This site on a response regulator from Spirulina subsalsa poses a mixed chemical problem: a binder has to cover hydrophobic side chains on two helices and a loop while accommodating the acidic and basic residues around them.

Target sequence: MNLTPQNFTLLMVNDDEDTCILTQQVIQMLTHQETRFHLNFRCVETGLQLVEYLEPVTPHNPTIDYPQPDLILLDLNMPAMNGIETLMWLKQNPKFSKIPVVIFSSSDHPDDIKQCYELGANCYIRKPLVFESFINILQSIVYYWFNIVQLPSYTSPDLYQIDYP

Starting design, a helical minibinder of 88 residues: LEELLEKARESLDHFERMVKKLSPDDQDFEARGLKFSIRDIRERVDEAEEEEDLDDEEEEEIAEEIREAMDELEEAIEEFERRRRRRQ

Here is the predicted structure of the unmutated complex.
Amino acid sequence: MNLTPQNFTLLMVNDDEDTCILTQQVIQMLTHQETRFHLNFRCVETGLQLVEYLEPVTPHNPTIDYPQPDLILLDLNMPAMNGIETLMWLKQNPKFSKIPVVIFSSSDHPDDIKQCYELGANCYIRKPLVFESFINILQSIVYYWFNIVQLPSYTSPDLYQIDYP
Amino acid sequence: LEELLEKARESLDHFERMVKKLSPDDQDFEARGLKFSIRDIRERVDEAEEEEDLDDEEEEEIAEEIREAMDELEEAIEEFERRRRRRQ
């Protein structure tokens, strides 16, 4: 059964350029034959860059250049505006509080996990050390969130004509 | 635990040199994945060395985590090396 492909945007907030590049390549590998949806991947390096992404100071073409994410992968350990501060900002802002946030952190401390759930994270995933595990986790995230879950942005069918890059 | 961490660092340095020698071009997807693993394991080793007041169970959990990661990395390095030799 073939449905009209949906356009989704996955945004990663991670200060490591190599992680962003590698994630892009893995997402492309996982989805290149996918027919149920099209997945746009975006990466910003800091919580402040996420704020600028979601509320750009100088507007250009925000629907093309800055599509609103349907899912955010958020690292906790970032300079300047760390992951906890970023999560708080997202969940305290009514415009963005409904975007699912998946924590992707090397920490497994129960206090970090508890705090993220209390602040409204949808799930907490410990960052794996090995590349094969990294691929497997990303595959699970893509399958669960974009093949199974009904996302809030999915519920605007009255305006099917969405022009995205 | 300290001895495991030092041995892991030596192996990671060796693996990093091998990957750079076998794939000097950063465009190789498999080599990028191996470099990612090497870096992340090194960061975990550095964190573990700085941890204080660990009980025996905590030390064994960390040691097992690092052992498993190093074993998986070694298998991936060996497969990478075999594949590169077949092409050459």
């Amino acid at each position: 059964m073939n449905l009209t492909p949906q356009n989704f945007t996955l945004l990663m907030v991670n200060d490591d350029e190599d992680t962003c590049i590698l994630t892009q390549q893995v997402i492309q590998m996982l989805t290149h034959q996918e027919t149920r949806f099209h997945l746009n991947f975006r990466c910003v390096e800091t919580g402040l860059q996420l704020v600028e992404y979601l509320e750009p100071v100088t507007p250009h073409n925000p629907t093309i250049d800055y599509p609103q994410p349907d899912l955010i992968l958020l690292d906790l350990n970032m300079p300047a505006m760390n992951g906890i501060e970023t999560l708080m900002w997202l969940k305290q802002n009514p415009k963005f509080s409904k975007i699912p946030v998946v924590i992707f952190s090397s920490s497994d401390h129960p206090d970090d996990i508890k705090q993220c759930y209390e602040l409204g994270a949808n799930c907490y995933i410990r960052k794996p050390l090995v590349f094969e595990s990294f691929i497997n986790i990303l595959q699970s995230i893509v399958y669960y969130w974009f093949n199974i879950v009904q996302l809030p942005s999915y519920t605007s069918p009255d305006l099917y004509q969405i022009d995205y890059p | 635990l300290e001895e495991l961490l030092e041995k892991a660092r030596e192996s990671l340095d060796h693996f990093e040199r091998m990957v750079k020698k076998l794939s000097p071009d950063d465009q190789d997807f498999e080599a990028r994945g191996l470099k990612f693993s090497i870096r992340d394991i090194r960061e975990r080793v550095d964190e573990a060395e700085e941890e204080e007041d660990l009980d025996d169970e905590e030390e064994e959990e960390i040691a097992e985590e690092i052992r498993e990661a190093m074993d998986e990395l070694e298998e991936a390095i060996e497969e990478f090396e075999r594949r590169r030799r077949r092409r050459q």

All structures here are computer models, and every effect on binding is predicted from them rather than measured. Each variant is compared with the parent sequence, meaning the best design so far.

## Arginine 44 to aspartate

Binder Arg44, in helix 2, rests against target Leu129, close to the like charge of target Arg126. The modeled complex suggests that aspartate here greatly loosens binding, so arginine stays. The variant cannot be placed reliably on the target. An acid looks attractive beside Arg126, but this one may be too short and polar to cover the leucine.

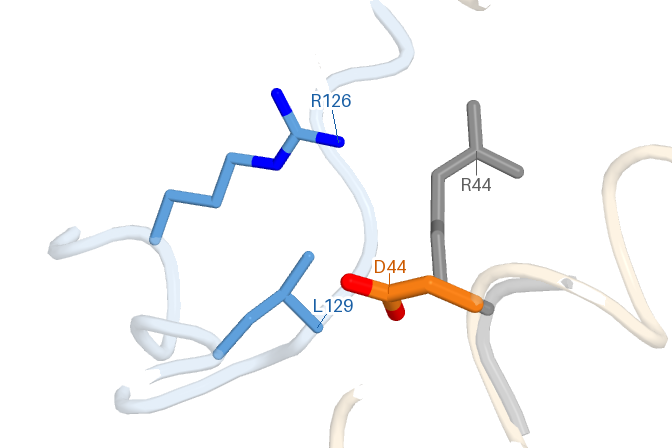
Arginine 44 to aspartate, overlaid on the parent pose near target Arg126 and Leu129, with the old side chain gray, the new one orange and target residues blue. Throughout, dashed lines are the polar contacts of just the one model drawn; the discussion ignores those that don't recur across predictions.

## Arginine 44 to serine

The same binder arginine, lying on target Leu129, becomes small and neutral. Under this mutation the interface is predicted to weaken, and the parent sequence is kept. Serine only grazes Leu129, so removing the charge repulsion apparently does not repay the lost packing.

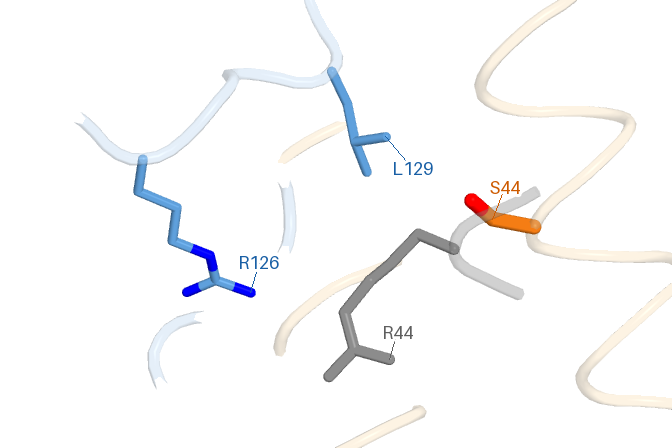
Arginine 44 to serine, beside target Arg126 and Leu129.

## Arginine 39 to alanine

Binder Arg39, in helix 2, forms a salt bridge with target Asp16. From what the model says, alanine likely diminishes binding sharply, and it is dropped. No dependable pose emerges. Alanine removes both charge and reach, and this variant cannot tell which loss matters.

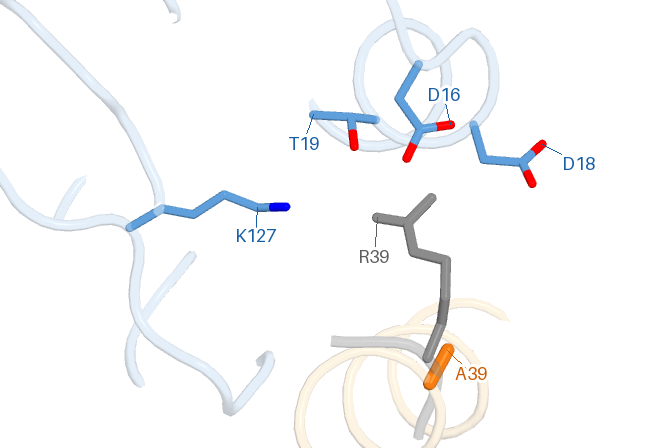
Arginine 39 to alanine, with target Asp16, Asp18, Thr19 and Lys127.

## Phenylalanine 36 to tyrosine

Binder Phe36, in helix 2, sits against target Thr19, Leu22 and Phe134. Carrying tyrosine, the binder is expected to attach about as firmly, so the parent sequence stands. The new ring contacts target Asp18, Thr19 and Leu22, with hydrogen bonds to Thr19 and Lys127. These bonds may only offset the lost Phe134 contact and the cost of stripping water from a hydroxyl.

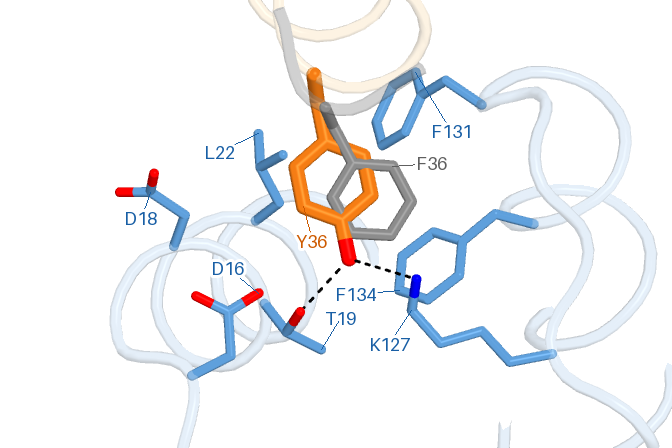
Phenylalanine 36 to tyrosine, among target residues including Asp18, Thr19, Leu22, Lys127 and Phe134.

## Aspartate 40 to asparagine

Binder Asp40, in helix 2, makes a salt bridge with target Lys127 and touches target Leu129. Set against the parent sequence, the asparagine variant outperforms it in predicted binding and becomes the new parent.

Asn40 gives up the salt bridge but keeps the leucine contact, while binder Phe36 leaves target Thr19 and gains Val130 and Phe131. A neutral amide is probably easier to bury beside this hydrophobic loop than a carboxylate, even a paired one.

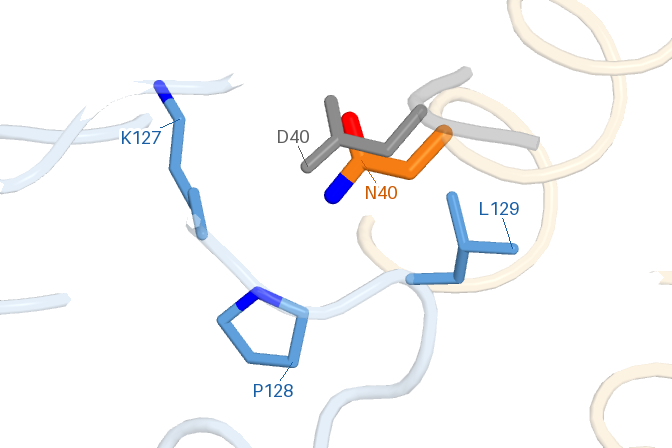
Aspartate 40 to asparagine, beside target Lys127, Pro128 and Leu129.

## Phenylalanine 36 to tryptophan

Binder Phe36 now lies against target Leu22, Val130, Phe131 and Phe134. The tryptophan variant is computed to bind more strongly than the parent sequence, and the mutation is carried forward with Asn40. Trp36 holds all four contacts and adds a hydrogen bond to target Thr19. An indole, with its broad face and single NH donor, seems to suit a hydrophobic patch with a polar edge.

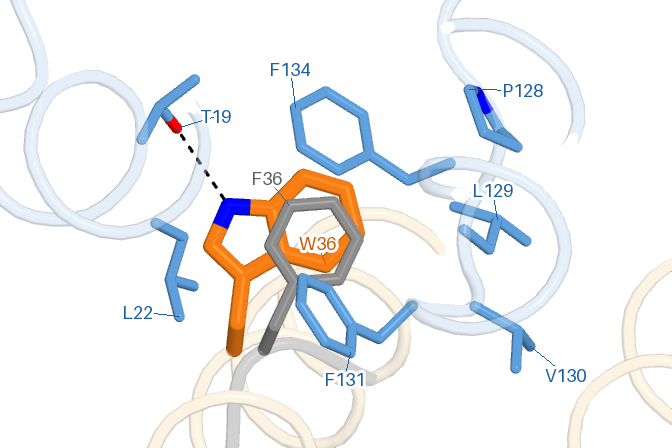
Phenylalanine 36 to tryptophan, among target residues including Thr19, Leu22, Val130, Phe131 and Phe134.

## Arginine 39 to methionine

In this parent, binder Arg39 pairs with both Asp16 and Asp18 of the target. The modeled complex suggests that methionine leaves binding about unchanged, and arginine is retained. Met39 just brushes Asp16, and binder Trp36 gains a contact with target Lys127. Given the alanine result, length may matter more here than charge, although alanine was tried in an earlier parent.

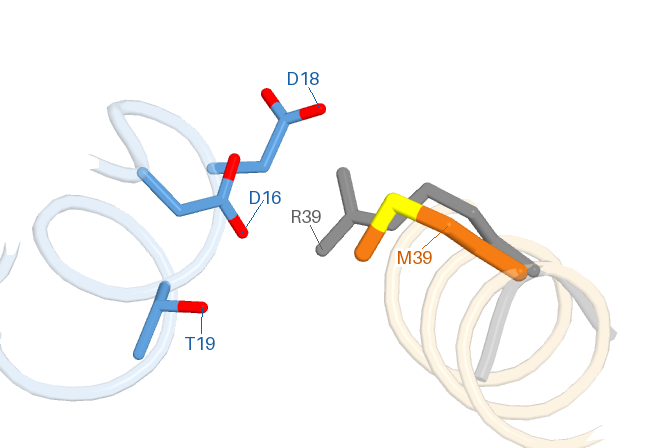
Arginine 39 to methionine, near target Asp16, Asp18 and Thr19.

## Glutamate 65 to arginine

Binder Glu65, in helix 3, forms a salt bridge with target Arg126 and leans on target Leu129. Under this charge reversal the interface is predicted to become much weaker, so glutamate stays. Arg65 finds no lasting partner, and binder Ala69 and Glu72 lose target Leu129 and Val130, respectively. Repulsion from Arg126 plausibly pushes helix 3 off the loop.

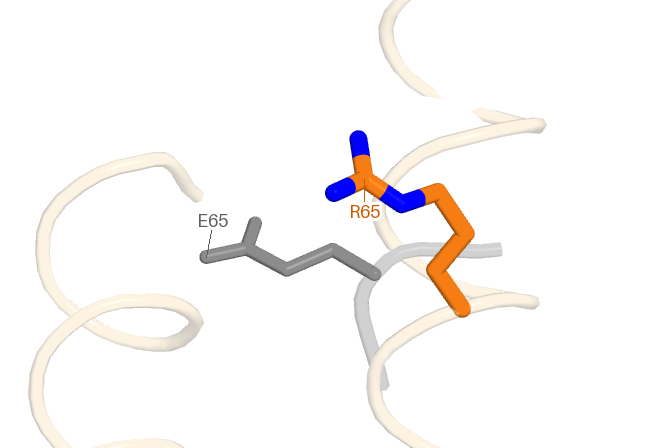
Glutamate 65 to arginine, with the parent binder overlaid on the new pose and no target residue near enough to draw.

## Arginine 44 to tyrosine

Binder Arg44, still on target Leu129 and near target Arg126, becomes aromatic. According to the model, tyrosine likely diminishes binding greatly, and it is not kept. The ring does reach Leu129, as does binder Leu4, but binder Glu65 and Ala69 lose that leucine and the Glu65 salt bridge to Arg126 breaks. Touching Leu129 is evidently not enough: a rigid ring may displace helix 3 where flexible arginine fits alongside it.

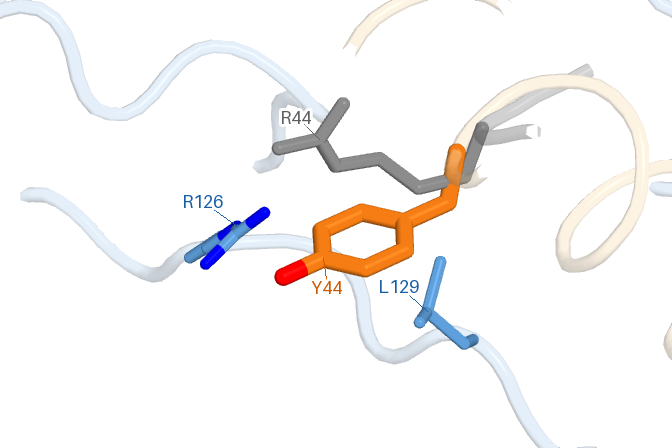
Arginine 44 to tyrosine, beside target Arg126 and Leu129.

## Aspartate 53 to glycine

Asp53 sits in a binder loop and has no stable contact with the target. With glycine, the binder is expected to attach with about equal firmness, and the parent sequence stands. Glycine has no partner either. Binder Arg32 loses its contact with target Leu22, apparently at little cost.

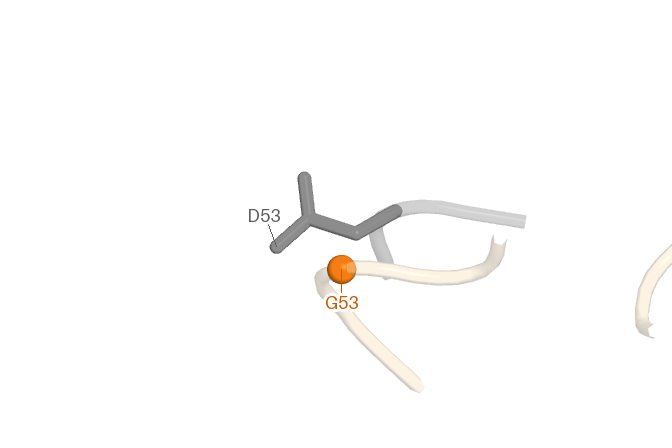
Aspartate 53 to glycine, with no target residue close enough to show.

## Glutamate 6 to aspartate

Binder Glu6, in helix 1, makes no persistent target contact. The aspartate variant roughly matches the parent sequence in predicted binding and is not adopted. The shorter acid also stays clear of the target, which probably explains the result.

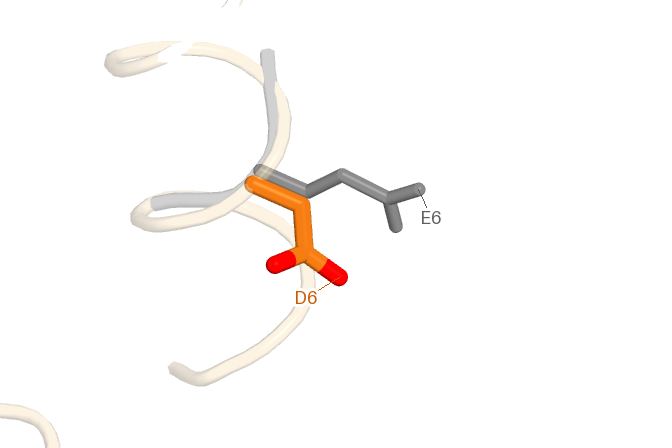
Glutamate 6 to aspartate, with no target residue in drawing range.

## Glutamate 79 to arginine

Binder Glu79, in helix 3, has no regular partner on the target. The arginine variant is computed to bind about as strongly as the parent sequence, which is kept. Arg79 does form a salt bridge with target Glu132, but such a peripheral pair may gain little over leaving both charges in water.

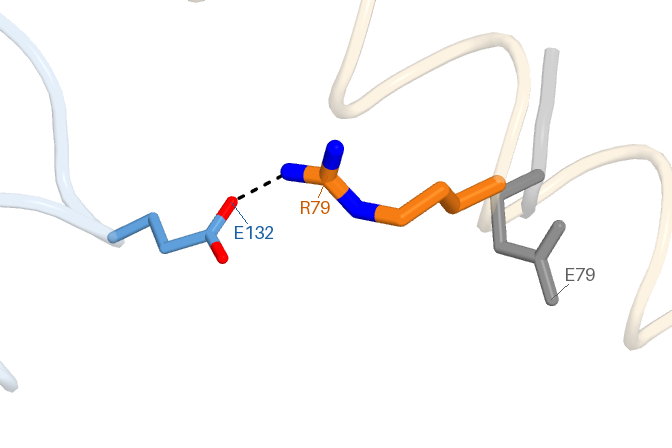
Glutamate 79 to arginine, with target Glu132.

## Glutamate 59 to lysine

Binder Glu59, early in helix 3, does not engage the target. The modeled complex suggests that lysine makes little difference to binding, and glutamate remains. Lysine is also unengaged, so the charge here is presumably too remote to matter.

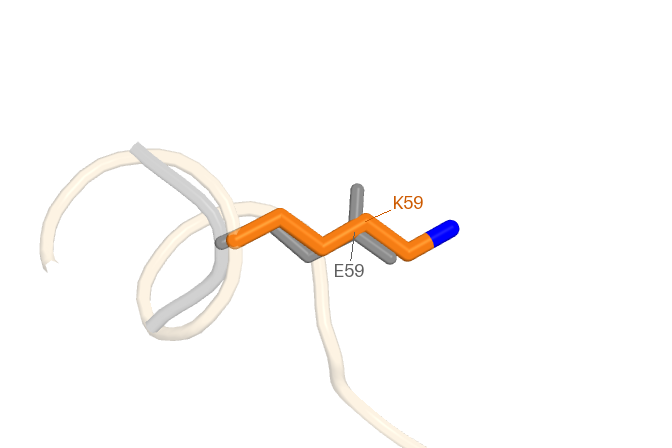
Glutamate 59 to lysine, with no target residue near enough to appear.

## Glutamate 72 to glutamine

Binder Glu72, in helix 3, rests on target Val130. Under the mutation to glutamine, the predicted interface is neither clearly stronger nor weaker, and the parent sequence is unchanged. Gln72 keeps the contact, and binder Phe29 picks up target Met29. The packing on valine probably relies on the methylene groups that both side chains share.

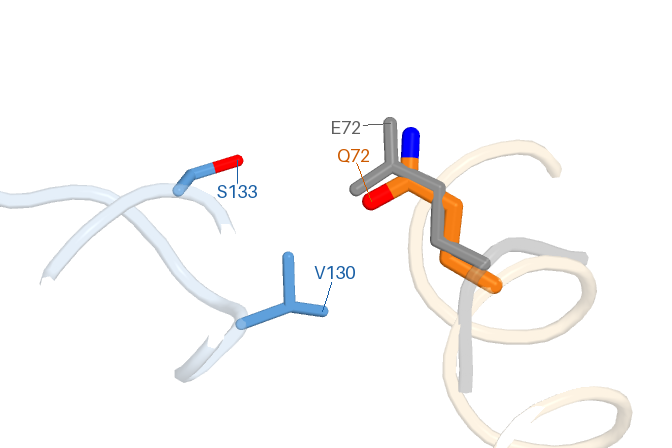
Glutamate 72 to glutamine, near target Val130 and Ser133.

## Tryptophan 36 to tyrosine

Binder Trp36 covers target Leu22, Val130, Phe131 and Phe134 and hydrogen-bonds to Thr19. From what the model says, tyrosine likely has little effect on binding, so tryptophan stays. Tyr36 covers the same hydrophobic residues and bonds instead to the backbone of target Pro128.

Tyrosine has now matched both phenylalanine and tryptophan, but in different parents and with different contacts. Its fit may depend on whether binder position 40 is aspartate or asparagine.

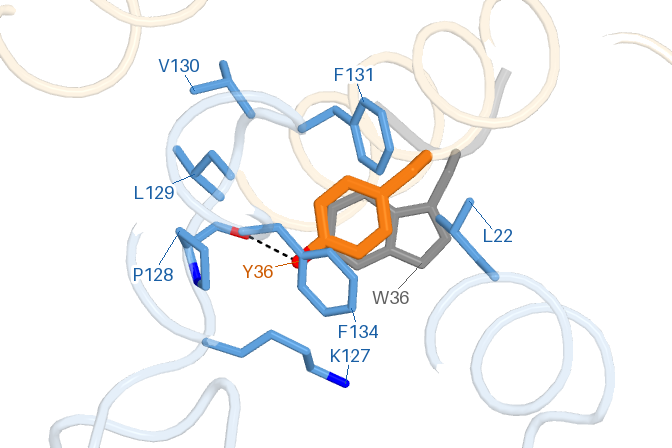
Tryptophan 36 to tyrosine, among target residues including Leu22, Pro128, Val130, Phe131 and Phe134.

## Tryptophan 36 to alanine

This mutation removes the binder's indole from the same hydrophobic patch and from target Thr19. Carrying alanine, the binder is expected to attach far less firmly, and the variant is discarded. Ala36 only skims target Leu22. Binder Phe29 gains target Met29 and binder Asn40 bonds to the backbone of target Leu129, but these apparently cannot replace a buried aromatic ring.

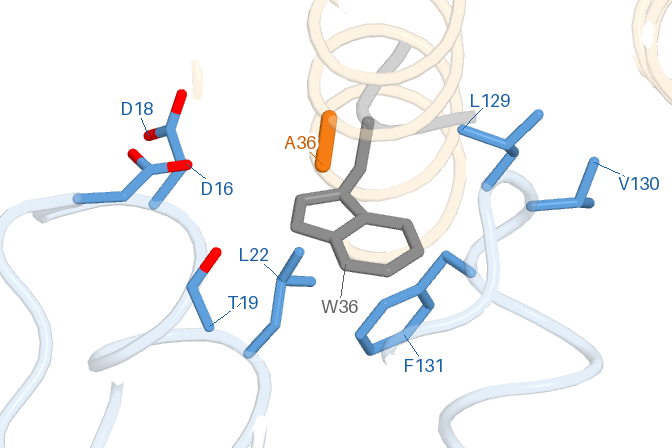
Tryptophan 36 to alanine, among target residues including Thr19, Leu22, Val130 and Phe131.

## Glutamate 2 to glutamine

Binder Glu2, at the start of helix 1, lacks a steady partner on the target. In predicted binding, the glutamine variant stands about level with the parent sequence and is not carried forward. Gln2 gains no contact, consistent with a position outside the interface.

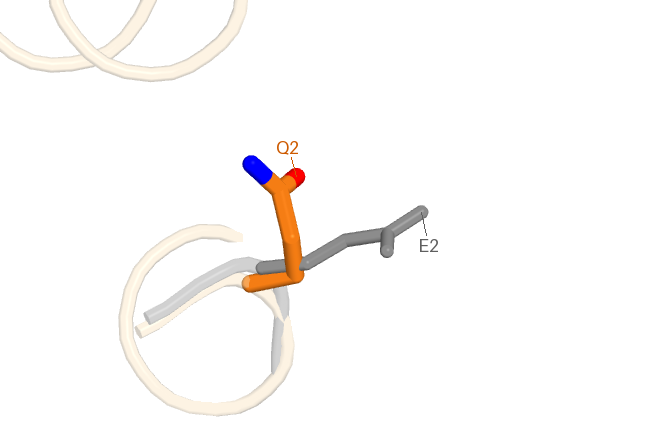
Glutamate 2 to glutamine, with no target residue close enough to draw.

## Alanine 69 to isoleucine

Binder Ala69, in helix 3, sits against target Leu129. The isoleucine variant is computed to bind much less strongly than the parent sequence, so alanine stays. Ile69 makes no lasting target contact, binder Glu65 loses target Arg126 and Leu129, and binder Lys7 now meets target Val130. The branched side chain probably lacks room and forces the binder into a different orientation.

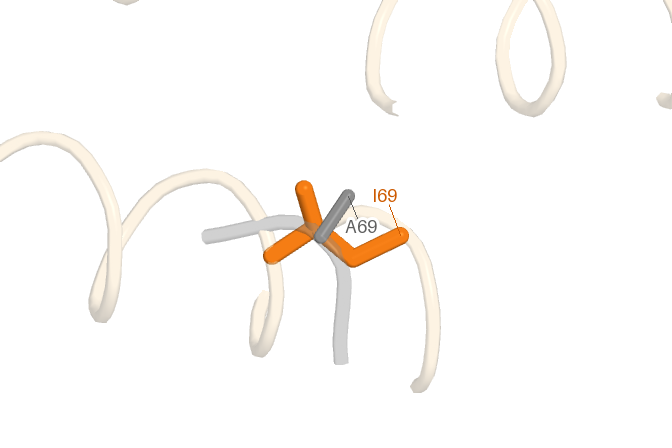
Alanine 69 to isoleucine, with the parent binder overlaid on the new pose and no target residue near enough to show.

## What the target wants

The best design carries aspartate 40 to asparagine and phenylalanine 36 to tryptophan. It is predicted to bind far better than the starting design, and its interface is modeled with confidence.

Final sequence: LEELLEKARESLDHFERMVKKLSPDDQDFEARGLKWSIRNIRERVDEAEEEEDLDDEEEEEIAEEIREAMDELEEAIEEFERRRRRRQ

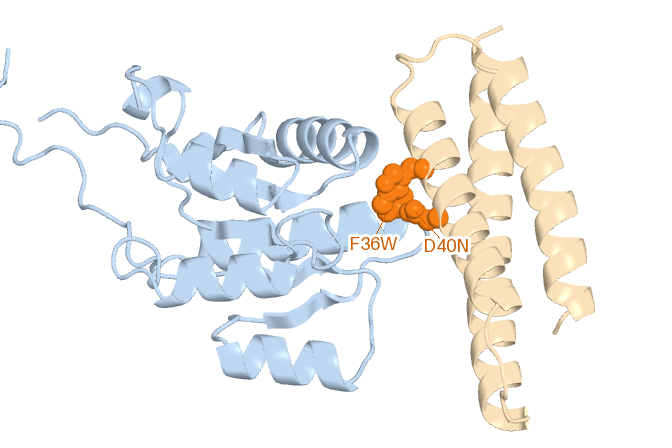
The final complex, with the target pale blue, the binder pale orange and the mutated side chains Trp36 and Asn40 as orange spheres.

The predictions favor a large aromatic residue at binder position 36, covering target Leu22, Val130, Phe131 and Phe134; tryptophan and tyrosine both serve, and each adds a hydrogen bond. Binder position 40 does better as a neutral amide than as an acid, and position 39 seems to need a long side chain, not necessarily a charged one. Binder Phe29 also covers target Leu22, Gln25, Val26 and Phe131, and binder Ser37 bonds to the Phe131 backbone, though neither position is varied here.

Around target Leu129, the models prefer the binder's original trio: long, flexible Arg44, small Ala69, and acidic Glu65 paired with target Arg126. They disfavor alanine at binder positions 36 and 39, a short side chain or tyrosine at 44, a positive charge at 65 and extra bulk at 69. Changing charges at the rim or away from the interface brings little predicted benefit, even when a new salt bridge forms.